# Editing an antibody Fv against an actinomycete carrier domain

A methionine stands out from a helix in the middle of this site, with leucine and phenylalanine nearby, serines at the start of the helix and glutamates farther along. It belongs to a carrier domain-containing protein from Actinomycetes, and the binder is an antibody Fv. All structures and binding effects described here are computed, and none has been measured.

Target: MGTSTENASVEQQLLSFLEERTKTPWTPDRDLFADGGLSSLFAMELVVHLESTYDIMVAGPDLQLTNFRTVNAMVAMVDRLRQAAGE

Starting Fv: VH: QVQLEQSGAEVKKPGSSVKVSCKASGPSLRLGSISWVRQAPGQGLEWMGRILPVFDITNYAQKFQGRVTFTADKSTATSYMELRSLKSEDTAVYYCARSMVGLGSFAFDVWGLGTTVTVSS VL: DIVMTQSPLSLPVIPGEPASISCRSSQSLLDILGNNDLDWYLQKPGQSPQLLIYLASNRFSGVPDRFSGSGSGTDFTLTISRVEAEDVGVYYCLQGLSETPSTFGGGTKLEIK

Numbering is sequential along each chain. Binder residues are marked heavy or light, and all others are the target's.

At the outset, heavy F55 lies between M44 and the target stretch from L63 to F68. CDR-H3 crosses L41, M44 and E45, heavy R30 pairs with E51, and the light chain covers R21, G37 to S39, and F42. Each candidate is built on the current lead, initially this starting Fv, and compared with it.

## Heavy F106→M

Heavy F106→M is predicted to be neutral. The CDR-H3 phenylalanine rests against L41 and M44, whereas methionine only grazes L41. Losing that packing costs surprisingly little, perhaps because the ring contributes modestly to begin with. The lead keeps its phenylalanine.

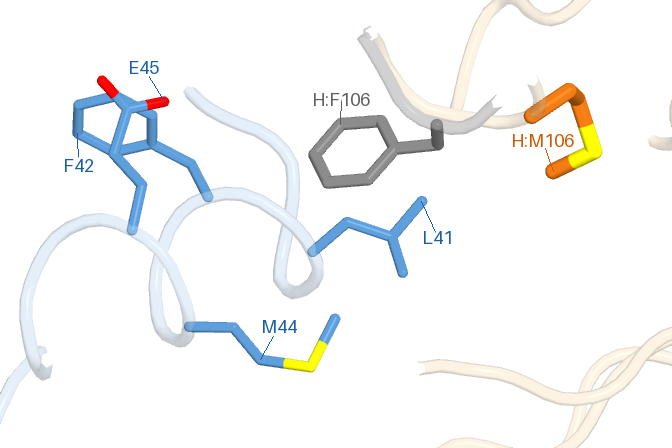
Heavy F106→M beside L41, F42, M44 and E45, with the old side chain gray, the new one orange and target residues blue. In every panel, a dashed line is a polar contact in that particular model; the discussion ignores those that don't recur across predictions.

## Light L33→K

The predicted effect of light L33→K is negative, and the edit is dropped. This CDR-L1 leucine nestles among R21, L38 and F42. Lysine leaves the two hydrophobic partners and just brushes R21, while light S98 loses S39. A positive charge next to an arginine is probably a poor exchange for that packing.

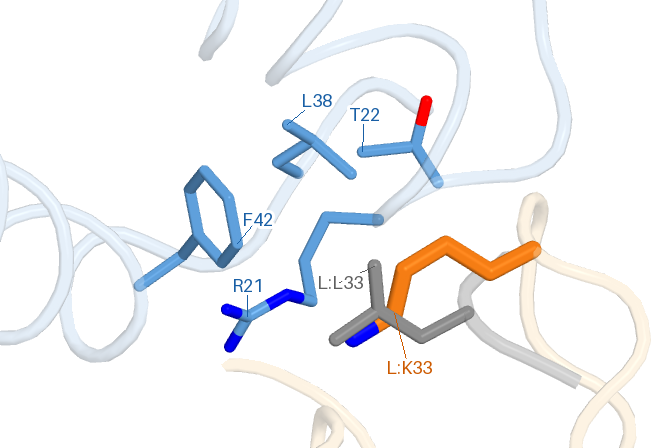
Light L33→K with R21, T22, L38 and F42.

## Light L33→F

Light L33→F ranks lower than the current lead. The ring keeps R21, L38 and F42 and adds T22, but light S98 again comes away from S39. The extra bulk may shift how the light chain sits, although the contacts do not settle the cause. Leucine stays.

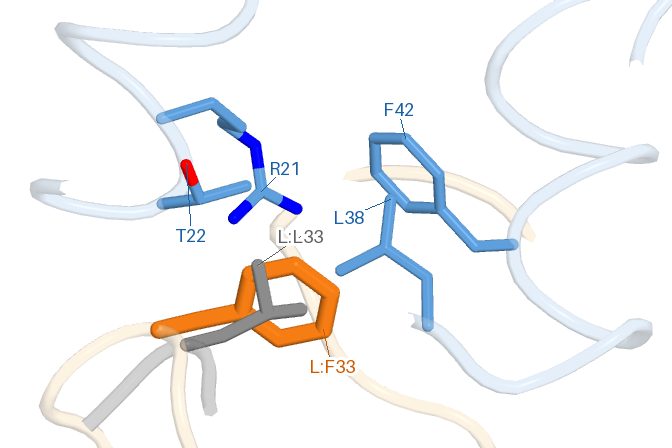
Light L33→F among R21, T22, L38 and F42.

## Heavy G104→S

With heavy G104→S, the predicted effect is neutral. The CDR-H3 glycine hydrogen-bonds to E45 through its backbone, and serine also bonds to E45. One polar link seems simply to stand in for another, and glycine is retained.

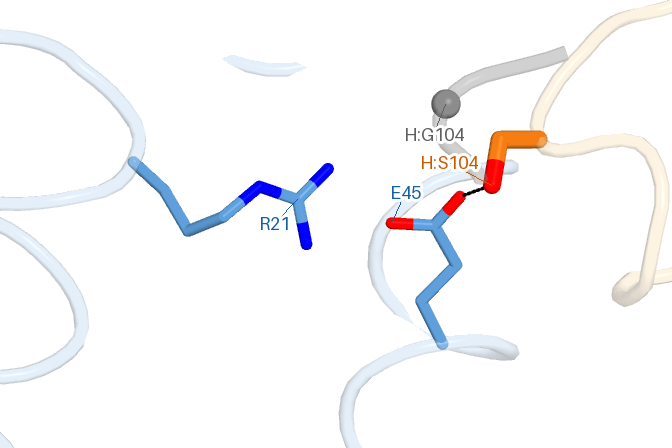
Heavy G104→S near R21 and E45.

## Heavy F55→Y

Heavy F55→Y is predicted to be strongly deleterious and is discarded. The CDR-H2 phenylalanine sits in a largely nonpolar pocket formed by A43, M44, L63, Q64, L65 and F68. With tyrosine, the complex cannot be modelled reliably, so there are no new contacts to read. The pocket plausibly lacks either room or a partner for the hydroxyl.

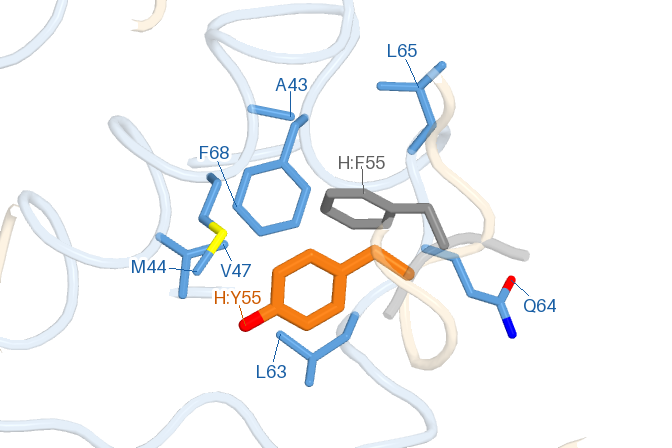
Heavy F55→Y with A43, M44, V47, L63, Q64, L65 and F68.

## Light S98→L

The candidate with light S98→L ranks lower. Serine in CDR-L3 lies against S39, and leucine keeps that contact while extending to L41. However, light L33 loses L38, so the larger side chain may gain its hydrophobic partner at the expense of the fit at CDR-L1. The lead is unchanged.

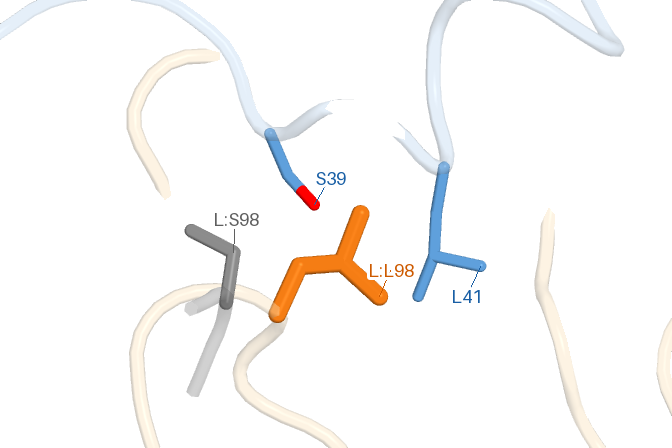
Light S98→L beside S39 and L41.

## Heavy L52→F

For heavy L52→F, the predicted effect is negative. The CDR-H2 leucine contacts L41, and phenylalanine reaches M44 as well. Across the interface, light L33 trades L38 for T22, which suggests that the ring nudges the Fv into a less favorable seat. The edit is not carried forward.

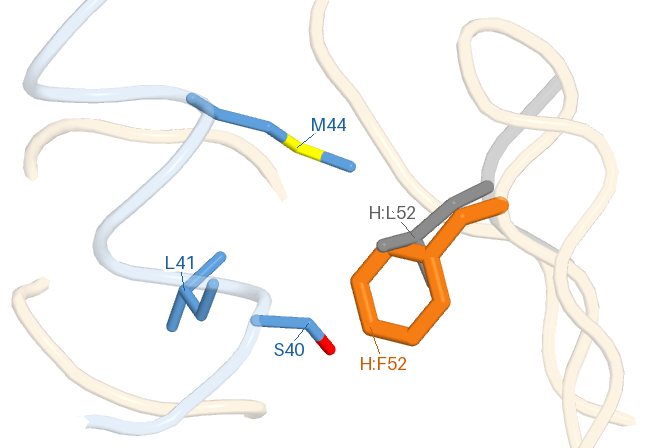
Heavy L52→F with S40, L41 and M44.

## Heavy V54→D

Heavy V54→D ranks level with the current lead. Valine in CDR-H2 leans on L63, and aspartate does the same. Tolerance of a charge beside a leucine suggests that this position is partly open to solvent. Valine remains in place.

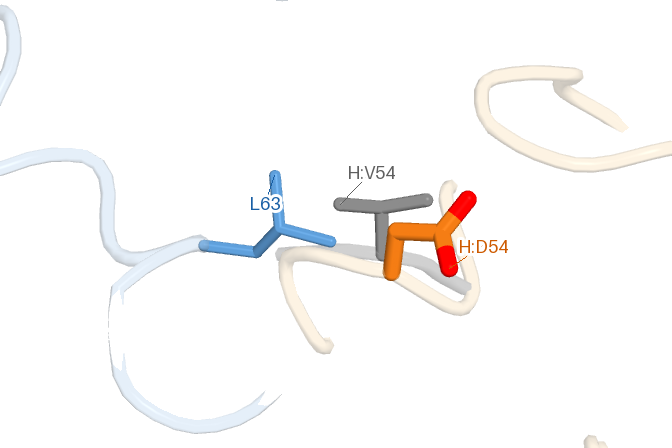
Heavy V54→D next to L63.

## Heavy F55→Q

Heavy F55→Q ranks far lower and is set aside. The ring's contacts with A43, M44 and the L63 to F68 stretch give way to a model too uncertain to interpret. Glutamine is smaller than tyrosine, so crowding alone is unlikely to explain both results. A pocket that resists polar groups would account for both.

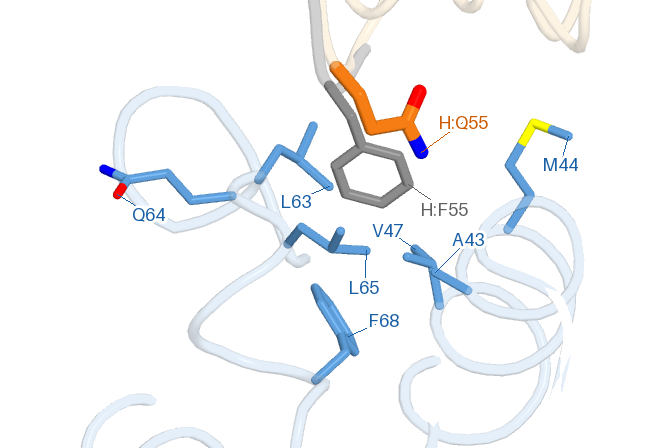
Heavy F55→Q, laid onto the earlier design's pose, with A43, M44, V47, L63, Q64, L65 and F68.

## Light E99→D

Light E99→D is predicted to be beneficial. The CDR-L3 glutamate hydrogen-bonds to S39. Aspartate, shorter by a methylene, rests against S39 and bonds to both the backbone and side chain of S40, while light S98 gives up S39. Backbone amides and serine hydroxyls at the start of a helix are natural partners for a carboxylate, and the shorter reach appears to position it better. This candidate becomes the current lead.

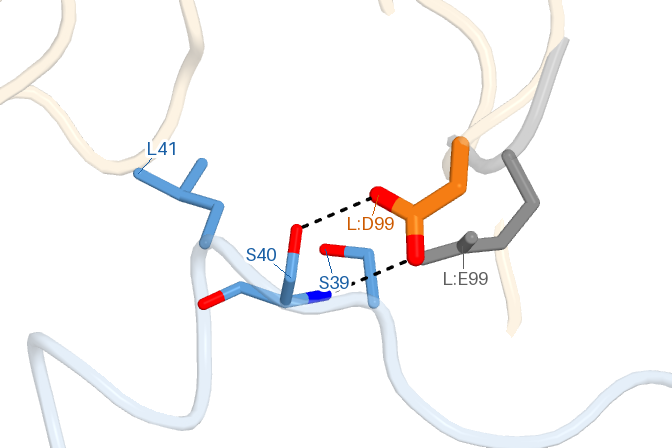
Light E99→D beside S39, S40 and L41.

## Heavy F106→W

The predicted effect of heavy F106→W is positive. In the current lead, phenylalanine contacts only L41, whereas tryptophan spans S40, L41 and M44. Light I32 also gains T22, and light D99 settles against S40. The broad indole probably covers this helix face more fully, and the light chain seems to close in with it. The lead now carries light E99→D/heavy F106→W.

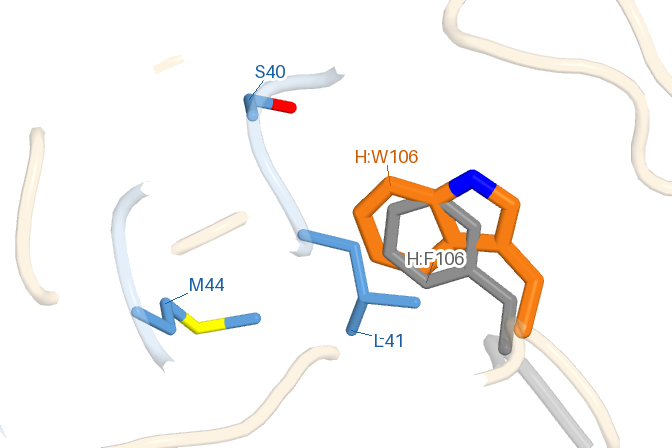
Heavy F106→W with S40, L41 and M44.

## Heavy G104→K

Heavy G104→K is predicted to be neutral. In this lead, glycine only skims L41 and E45. Lysine lies along E45 but brings its positive charge close to R21, so attraction and repulsion may roughly cancel. The lead keeps glycine.

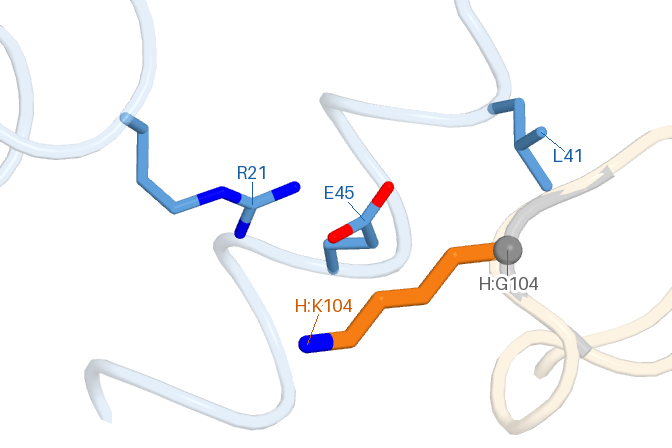
Heavy G104→K among R21, L41 and E45.

## Heavy G32→S

The candidate with heavy G32→S ranks alongside the current lead and is not adopted. Glycine and serine at this CDR-H1 position both make only glancing contact with M44. Heavy L52 and heavy W106 lose their packing with M44 at no clear cost, so those particular contacts may be dispensable.

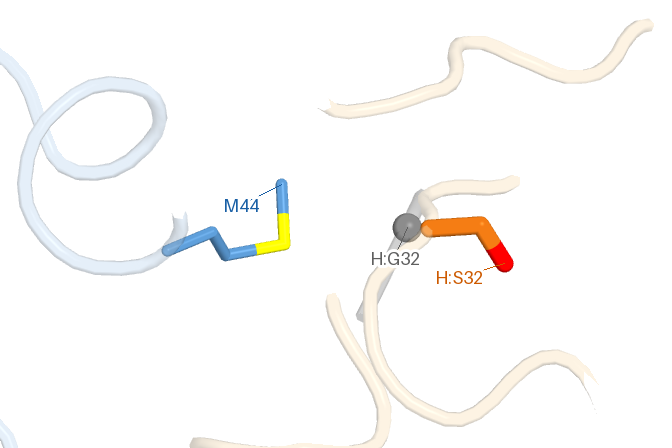
Heavy G32→S near M44.

## Light L33→Q

For light L33→Q, the predicted effect is neutral. Glutamine preserves leucine's contacts with L38 and F42 and hydrogen-bonds to R21, while heavy W106 slips off M44. Taken with lysine and phenylalanine, both tried on an earlier lead, this suggests that moderate size and no positive charge matter more here than strict hydrophobicity. Leucine is kept.

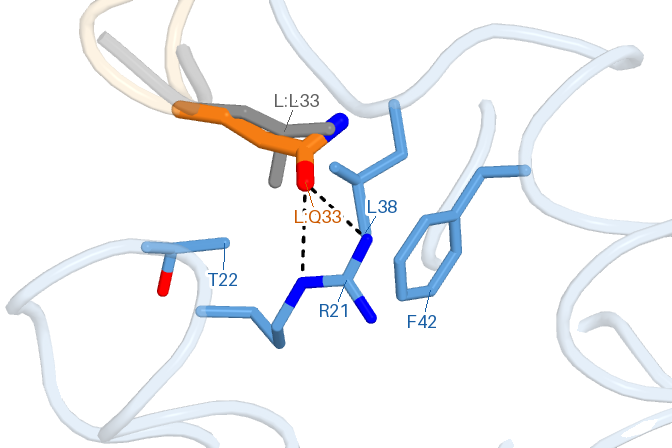
Light L33→Q with R21, T22, L38 and F42.

## Heavy F55→E

The predicted effect of heavy F55→E is strongly negative, and phenylalanine stays. Where the ring fits among A43, M44, L63, Q64, L65 and F68, glutamate yields no dependable placement of the Fv. Burying a carboxylate there is likely to be costly, in keeping with the results for tyrosine and glutamine.

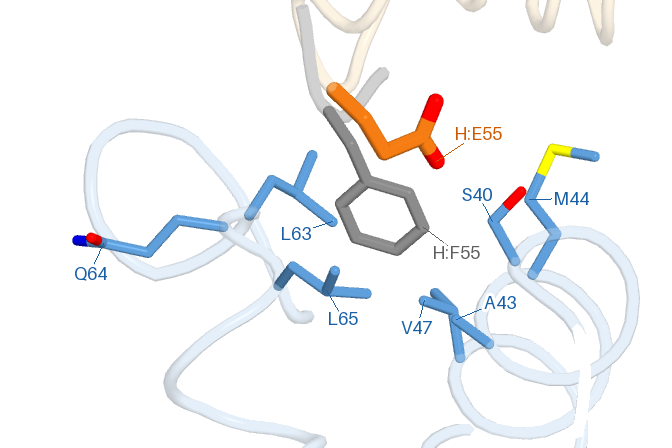
Heavy F55→E, laid onto the earlier design's pose, with S40, A43, M44, V47, L63, Q64 and L65.

## Heavy R30→L

Heavy R30→L is predicted to be deleterious. The CDR-H1 arginine forms a salt bridge with E51 and hydrogen-bonds to the backbone of V58. Leucine can do neither and finds no lasting contact, and heavy V54 loses M44 as well. Arginine's reach and charge seem to secure this edge of the site, and it remains in the lead.

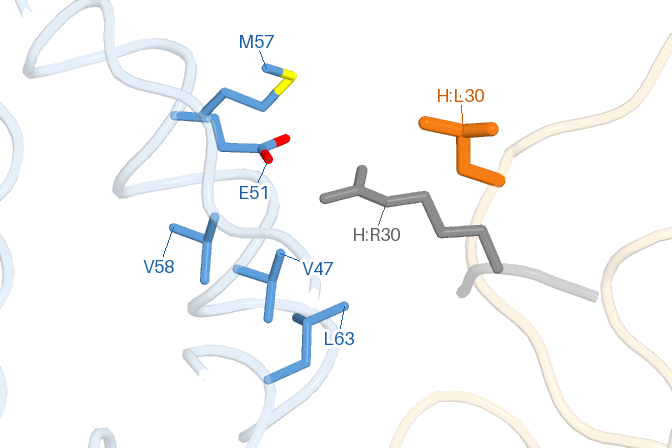
Heavy R30→L with V47, E51, M57, V58 and L63.

## Light D37→N

Light D37→N ranks much like the current lead. Neither aspartate nor asparagine at this CDR-L1 position holds a contact with the target, which probably explains why removing the charge matters little. The edit is left out.

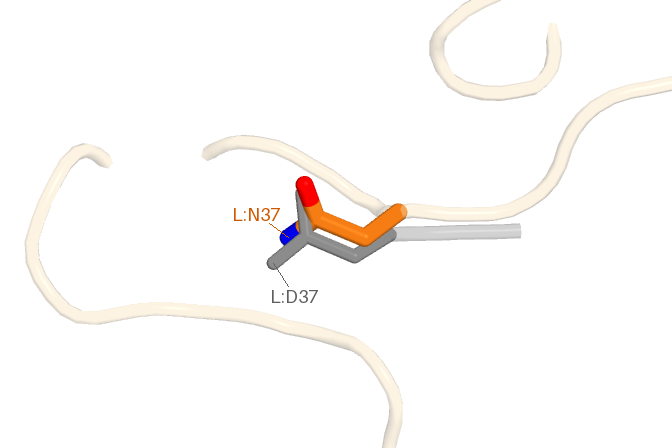
Light D37→N, with no target residue close enough to be drawn.

## The final design

The best design overall carries light E99→D/heavy F106→W. It ranks far higher than the starting Fv, and its interface is predicted with confidence.

Final Fv: VH: QVQLEQSGAEVKKPGSSVKVSCKASGPSLRLGSISWVRQAPGQGLEWMGRILPVFDITNYAQKFQGRVTFTADKSTATSYMELRSLKSEDTAVYYCARSMVGLGSWAFDVWGLGTTVTVSS VL: DIVMTQSPLSLPVIPGEPASISCRSSQSLLDILGNNDLDWYLQKPGQSPQLLIYLASNRFSGVPDRFSGSGSGTDFTLTISRVEAEDVGVYYCLQGLSDTPSTFGGGTKLEIK

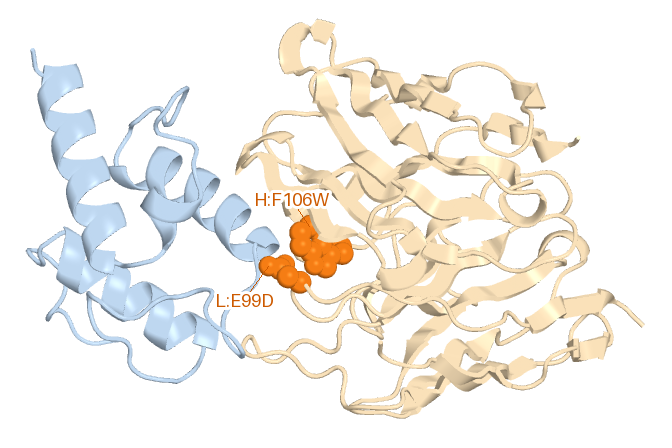
The whole final complex, with the target pale blue, the binder pale orange and the side chains that differ from the start as orange spheres.

## What this target wants from a binder

The predictions favor a nonpolar aromatic ring at heavy 55, in the pocket between M44 and the L63 to F68 stretch, and an arginine at heavy 30 to engage E51 and the V58 backbone. At the start of the helix, they favor a short carboxylate at light 99 bonded to S40, together with a broad tryptophan at heavy 106 over S40, L41 and M44. Light 33 suits a medium-sized, uncharged side chain, leucine or glutamine, against R21, L38 and F42.

Heavy L31, heavy I57, heavy V101 and light I32 add nonpolar contacts, though no edit tests them. Heavy 32, 54 and 104 and light 37 accept the substitutions tried without predicted gain.

The predictions argue most strongly against polar or charged groups at heavy 55, even a single added hydroxyl. They also disfavor removing the arginine at heavy 30 and placing lysine at light 33. Extra bulk is best avoided at heavy 52, light 33 and light 98, where larger hydrophobic side chains gain local contacts but coincide with losses elsewhere and weaker predicted binding.